The target here is a bacterial protein, the N-terminal domain of the ATP synthase F1 delta/epsilon subunit, which belongs to the rotating stalk of the enzyme that makes ATP. The binder is a nanobody, a single antibody domain that grips mainly through three loops, CDR1, CDR2 and CDR3. Both the structures and the outcomes below are computed, not measured, so real binding could turn out differently.

Target sequence: MELVISSPLQRNVHDVAWVELNSDVGNLIIQPSHAPMVIALKRDSQVIYGLMSGKQDTITVVSGIAHVTRESVLLLVV

Starting nanobody sequence: QVQLVESGGGLVQAGGSLRLSCAASGFTFSIFIMRWYRQAPGKEREWVAAILVTNGKTYYADSVKGRFTISRDNAKNTVYLQMNSLKPEDTAVYYCNVLAGAGPNTPEDYWGQGTQVTVSA

This is the structural model for those sequences.
């Protein structure tokens, strides 16, 4: 699954096995072929993701949205 | 009971080929990704290849790209690793790995026992 992290200064692309999102209504794990959705990210929250290699990485976002498709997760963040 | 059983390892001369198999059974929830890892003597386990179950997309470590091919049998939860143009540095125990899970929890890794591959000069 492709993870795109887009901010005003950078655009990063990763091949990921899963993404963990935190929203105001709860925590959500996105896996490959997840149903399409748009999620507002909780302010000052973490996005955690597992790379295809099994390594895990984390970013902190001030605010943003996640656009989930069956093949990708696009994070529009600051 | 979850089981991963690797087979197909052995001794081969450099430049040769081997095909590894891994049969997955006993999973009560969805398998998302099937992978191969390897661990050479005195080294940490390293990732080799992955295949997504849902769409068949494949991924490779740079050290094996163009030489190794991961594939799966959709009907049998079996993953394969075709290893061509083998080098002495490919000598390792090769492990099958499955990433699986359901619901809101982080997916879990499941590991096989490993199969030895030895490439002689």
């Amino acid at each position: 699954m492709e993870l795109v992290i887009s901010s005003p200064l950078q655009r990063n692309v990763h091949d990921v096995a899963w993404v963990e999102l935190n929203s105001d209504v709860g925590n959500l794990i996105i896996q490959p072929s997840h149903a399409p959705m748009v999620i507002a990210l909780k302010r000052d929250s973490q996005v955690i993701y597992g790379l295809m290699s099994g390594k895990q990485d984390t970013i902190t976002v001030v605010s943003g949205i996640a656009h989930v498709t069956r093949e990708s997760v696009l994070l529009l963040v600051v | 009971q979850v089981q991963l059983v690797e087979s197909g390892g052995g001794l081969v001369q450099a430049g040769g080929s081997l095909r590894l198999s891994c049969a997955a059974s006993g999973f009560t929830f969805s398998i998302f990704i099937m992978r191969w890892y390897r661990q050479a003597p005195g080294k940490e386990r390293e990732w080799v290849a992955a295949i997504l179950v849902t769409n068949g997309k494949t991924y490779y470590a740079d050290s094996v790209k163009g030489r190794f091919t991961i594939s799966r049998d959709n009907a049998k939860n079996t993953v394969y690793l075709q290893m061509n143009s083998l080098k002495p540095e490919d000598t390792a125990v090769y492990y099958c790995n499955v990433l699986a899970g359901a619901g809101p929890n982080t997916p879990e890794d499941y590991w096989g026992q490993g199969t030895q591959v030895t490439v002689s000069a």

Residues are numbered sequentially along each chain. In the starting model, the nanobody sat across the exposed strands and two loops of the target. From CDR1, F32 lay against target Q31, I33 rested on target A17 and M52, and the side chain of R35 hydrogen-bonded to the backbone of target M52. From CDR2, L52 and Y59 covered target M52, Y59 also reached target D15, and T54 met target S33. P107 in CDR3 sat against target W18 and Q31. Two framework residues, Y37 and W47, completed the contact around target M52 and S53. Each trial below was built on the template, meaning the best design so far, and compared with it.

Trial 1 was R35K, in CDR1. The template's R35 used its side chain to hydrogen-bond to the backbone of target M52. Predicted affinity decreased, and R35 stayed. The model could not place K35 reliably, so no replacement contact can be claimed. Lysine keeps the positive charge but has fewer hydrogen-bonding groups than arginine, which suggests that charge alone was not enough here.

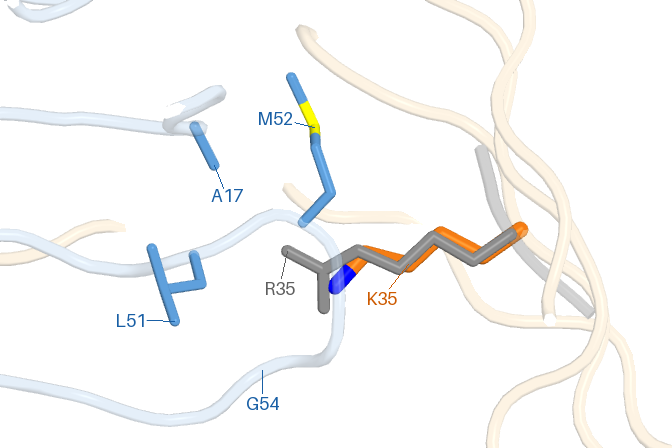
R35K in CDR1, with the old side chain in gray, the new one in orange and target residues A17, L51, M52 and G54 in blue. Throughout, dashed lines are the polar contacts of just the one model drawn; the text counts only contacts that most of the models share.

Trial 2 paired R35Y with L99P. R35 made the same hydrogen bond to target M52, while L99, in CDR3, only grazed target A17 and W18. The pair was predicted to be deleterious, and the template was unchanged. Neither new residue had a dependable position in the model. Tyrosine lacks arginine's charge, which may have mattered, but the two changes came together and their effects cannot be separated.

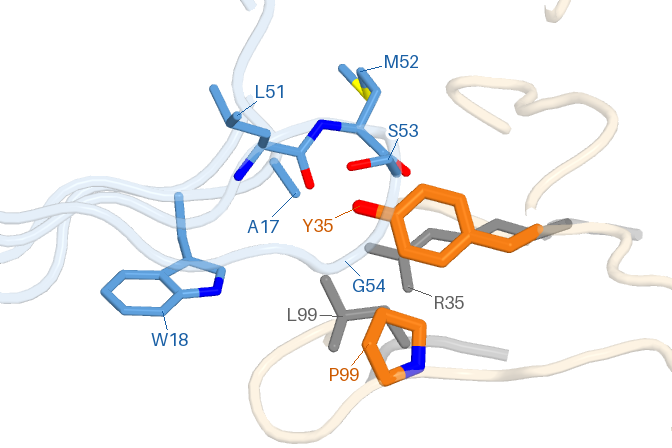
R35Y and L99P laid onto the earlier design's pose, near target residues A17, W18, L51, M52, S53 and G54.

Trial 3 paired R35G with L99I, so the hydrogen bond to target M52 and the light touch on target A17 and W18 were both in play again. Predicted affinity went down, and neither change was kept. The positions of G35 and I99 were again uncertain. Glycine has no side chain with which to replace arginine's hydrogen bond, a likely part of the loss, though the share due to L99I is unknown.

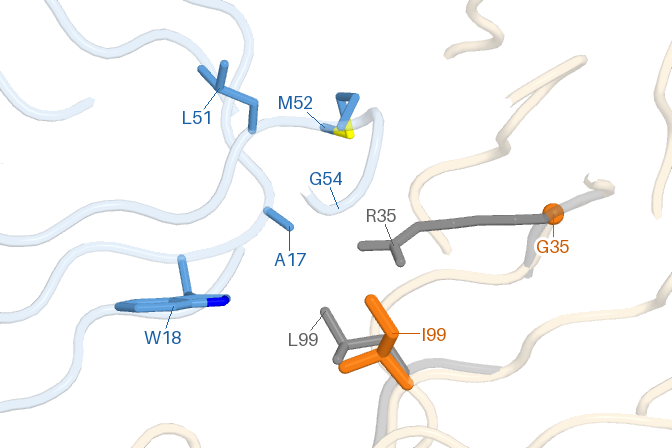
R35G and L99I laid onto the earlier design's pose, near target residues A17, W18, L51, M52 and G54.

Trial 4 was L52F, in CDR2. L52 lay against target M52, one oily side chain on another. The change was predicted to be deleterious, so leucine remained in the template. F52 could not be positioned with confidence. Phenylalanine is also nonpolar but bulkier, so size is a more plausible problem than polarity.

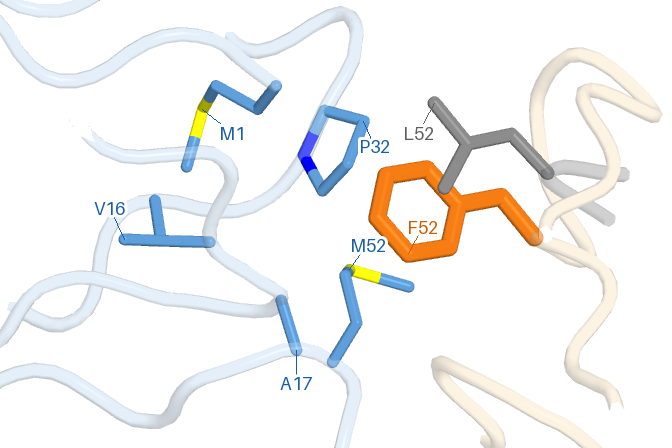
L52F in CDR2, near target residues M1, V16, A17, P32 and M52.

Trial 5 was L52P, at the same contact with target M52. Predicted affinity decreased once more, and L52 was retained. The model gave no reliable placement for P52. Proline is nonpolar too, but its ring is rigid and restricts the backbone, which may suit this stretch of CDR2 poorly.

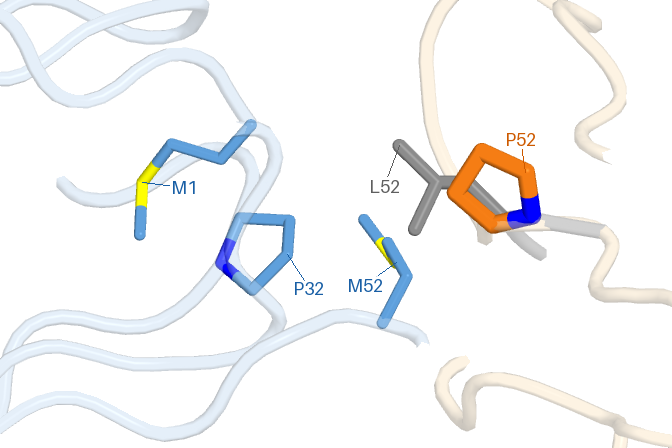
L52P laid onto the earlier design's pose, near target residues M1, P32 and M52.

Trial 6 was T54L, also in CDR2. T54 both hydrogen-bonded to target S33 and rested against it. The change was predicted to be deleterious and was not carried forward. L54 had no trustworthy position. Leucine is nonpolar and cannot make threonine's hydrogen bond to a polar serine, which probably contributed.

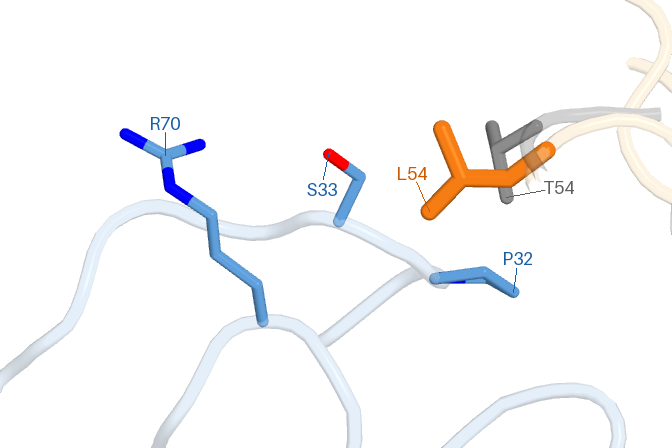
T54L in CDR2, near target residues P32, S33 and R70.

Trial 7 was T54S, at the same meeting point with target S33. Predicted affinity increased, and S54 entered the template. The contacts do not explain the gain: in the model, S54 made only glancing contact with target P32 and S33, less than threonine had made. What can be said is that serine keeps the hydroxyl while shedding a methyl group, so a smaller polar residue may simply be easier to accommodate.

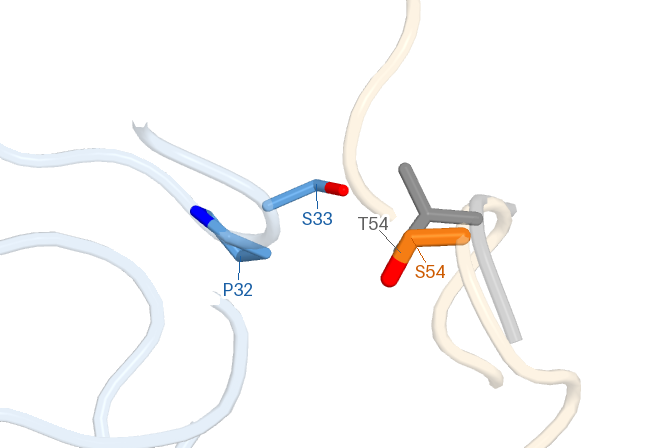
T54S in CDR2, near target residues P32 and S33.

Trial 8 was T106R, in CDR3. T106 lay against target W18 and had no charged partner. The change was predicted to be beneficial, and R106 joined S54 in the template. R106 kept the contact with target W18 and added a salt bridge with target E20 and a hydrogen bond to target Q56. The likely reason is charge: a long, positive side chain could reach a negative one that threonine had left unpaired.

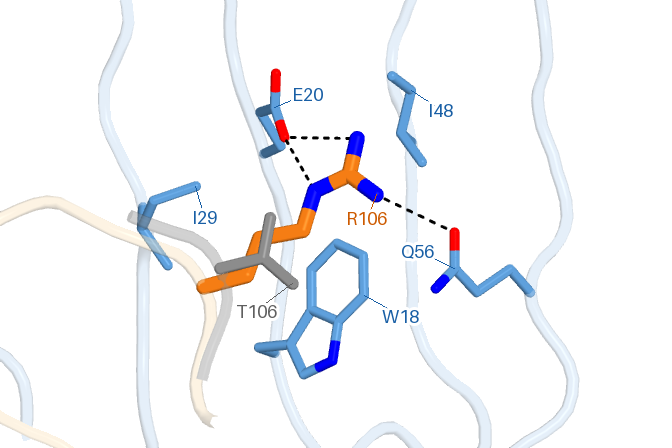
T106R in CDR3, near target residues W18, E20, I29, I48 and Q56.

Trial 9 was G103S, also in CDR3. G103 had no lasting contact with the target. Predicted affinity decreased, and glycine stayed. S103 brushed target Q31, so a little contact was gained without benefit. The contacts offer no explanation; a loss of glycine's flexibility in the loop is one possibility.

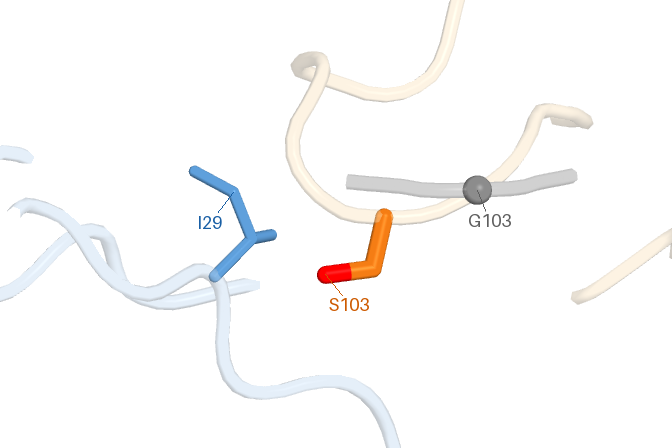
G103S in CDR3, near target residue I29.

Trial 10 was P107R, next to the newly added R106. P107 lay against target W18, a compact ring beside a broad aromatic one. The change was predicted to be strongly deleterious, and P107 was kept. R107 had no clear position in the model. Arginine is long, flexible and charged where proline is compact, rigid and nonpolar, so it probably made a poor substitute beside the tryptophan.

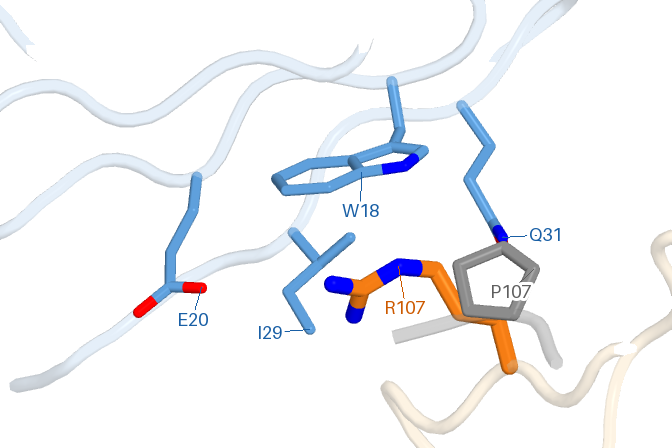
P107R in CDR3, near target residues W18, E20, I29 and Q31.

Trial 11 paired F32V in CDR1 with L52V in CDR2. F32 lay against target Q31, and L52 now touched both target P32 and M52. Predicted affinity increased by a large margin, and both valines entered the template alongside S54 and R106. V32 still covered target Q31, while V52 kept target P32 but let go of M52. Elsewhere, S54 now hydrogen-bonded to target S33, Y59 hydrogen-bonded to the backbone of target M1, and the backbone of G101 hydrogen-bonded to target Q31. Two smaller side chains may have let the surfaces settle closer together, though the trial does not show which valine mattered more.

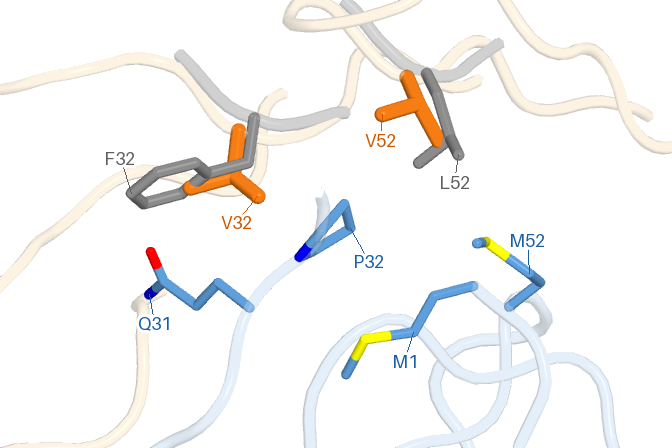
F32V and L52V, near target residues M1, Q31, P32 and M52.

Trial 12 paired I33F in CDR1 with N105G in CDR3. I33 sat on target A17 and M52, and N105 made a slight contact with target I29. The pair was predicted to be strongly deleterious, and the template held. F33 kept both of its contacts and added target P32, while G105 still grazed I29. Elsewhere, though, Y37 lost its packing against target S53, G101 its hydrogen bond to target Q31, and R106 its contact with target I48. The larger aromatic ring may have disturbed its surroundings, but N105G could also have played a part.

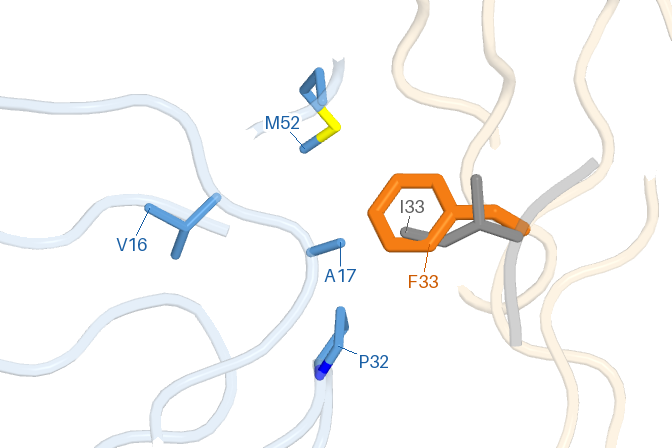
I33F in CDR1, near target residues V16, A17, P32 and M52.

Trial 13 paired G101L with D109E, both in CDR3. The backbone of G101 hydrogen-bonded to target Q31, while D109 had no stable contact with the target. Predicted affinity fell, and both original residues stayed. L101 merely skimmed target Q31 without the hydrogen bond, and E109 was as detached as D109 had been. Leucine's added bulk probably got in the way of the backbone contact, although D109E was not tested separately.

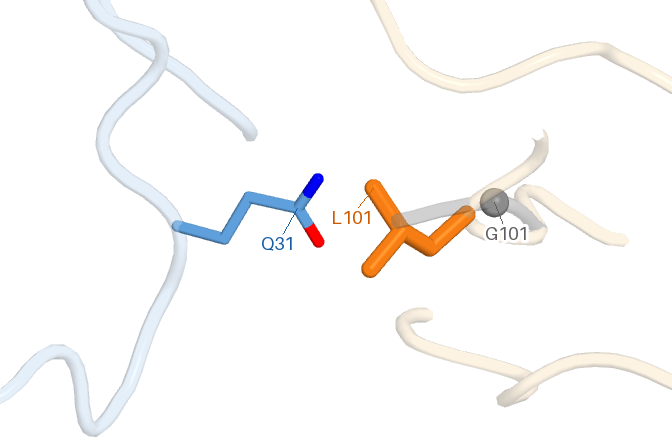
G101L in CDR3, near target residue Q31.

Trial 14 was P107L, returning to the proline that lay against target W18. The change was predicted to be strongly deleterious, and P107 remained. On paper L107 did more, touching target W18, I29 and Q31. I33 also gained contact with target P32, and N105 hydrogen-bonded to the backbone of target N27. Against that, V32 lost target Q31, Y37 lost its packing on target S53, and G101 lost its hydrogen bond to Q31. Leucine is nonpolar like proline but much more flexible, so proline's rigidity may be what counted.

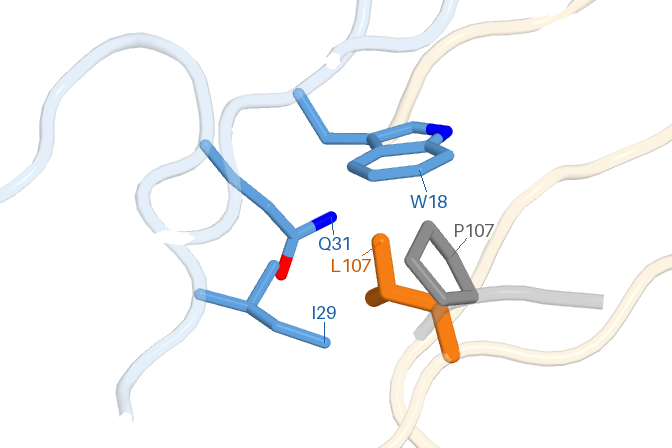
P107L in CDR3, near target residues W18, I29 and Q31.

Trial 15 paired S54D in CDR2 with L99V in CDR3. S54 hydrogen-bonded to target S33, and L99 lightly touched target A17 and W18. Predicted affinity decreased sharply, and neither change was adopted. D54 kept the hydrogen bond and also rested against target S33, and P107 gained contact with target I29 and Q31. V99 lost its light touch, and G101 lost its hydrogen bond to Q31. Aspartate brings a negative charge with no positive partner seen in the model, a possible cost, but the two changes cannot be told apart.

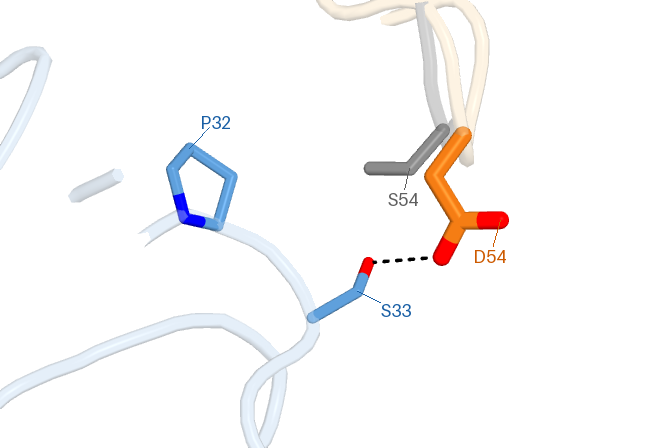
S54D in CDR2, near target residues P32 and S33.

Trial 16 was V32L, in CDR1, where V32 lay against target Q31. The change was predicted to be deleterious, and valine was kept. L32 still covered target Q31, but the hydrogen bond from the backbone of G101 to that same residue disappeared. Leucine is only slightly larger than valine, so this spot may be sensitive to small increases in size.

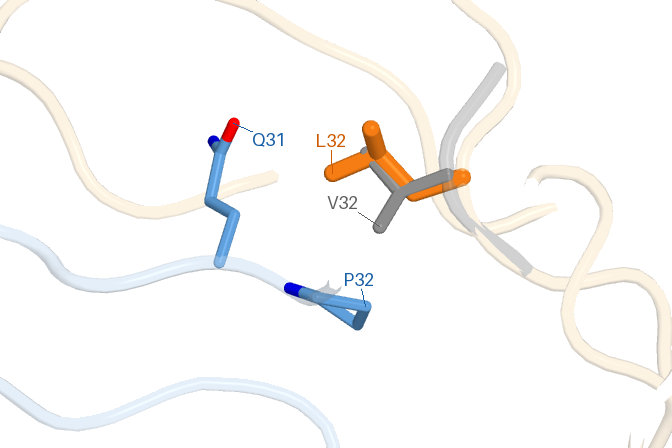
V32L in CDR1, near target residues Q31 and P32.

The best design overall was therefore the template left by trial 11, which carries F32V, L52V, T54S and T106R. Its predicted affinity is far higher than that of the starting nanobody, and its interface was modelled with confidence.

Final nanobody sequence: QVQLVESGGGLVQAGGSLRLSCAASGFTFSIVIMRWYRQAPGKEREWVAAIVVSNGKTYYADSVKGRFTISRDNAKNTVYLQMNSLKPEDTAVYYCNVLAGAGPNRPEDYWGQGTQVTVSA

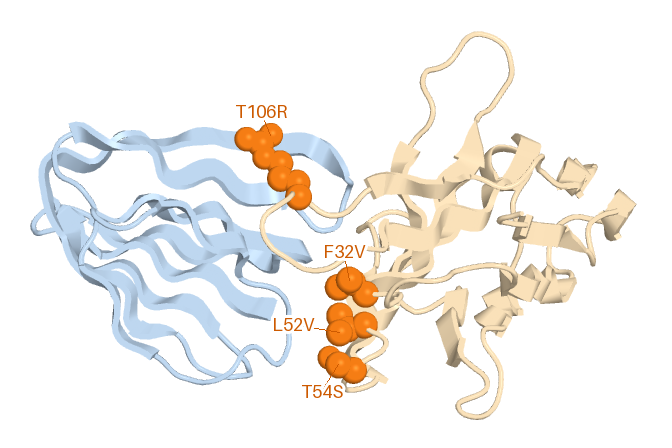
The whole final complex, with the target in pale blue, the binder in pale orange and the side chains that differ from the start as orange spheres.

What does this target want from a binder? The clearest lesson is at position 106, where the predictions favor a long, positively charged side chain that can lie along target W18 and pair with target E20. Beside it, position 107 favors proline: both arginine and leucine were strongly unfavorable, even though leucine touched more of the target.

Around target Q31, P32 and S33, the predictions favor small side chains. Position 54 suits a small hydroxyl residue, with serine ahead of threonine and leucine worse; aspartate also did badly, but only alongside L99V. Valine at 32 and 52 was strongly favored as a pair. Leucine at 32 was then worse than valine, and at 52 both phenylalanine and proline were worse than the original leucine.

Near target M52, arginine is favored at position 35. Lysine failed there by itself, and tyrosine and glycine failed in combination with changes at L99. Isoleucine at 33 is the safer choice over phenylalanine, with the caveat that N105G came along in that test. Y37, W47 and Y59 also contribute contacts, but they were never varied, so their importance is untested.

In CDR3, glycine is favored at 103, and probably at 101, where its backbone reaches target Q31. That hydrogen bond was missing from every later variant that fared worse than the trial 11 design, which makes it worth watching, though not a proven cause. The main things to avoid are extra bulk near Q31 and M52, and judging a change by added contacts alone: several variants touched more of the target and were still predicted to bind less well.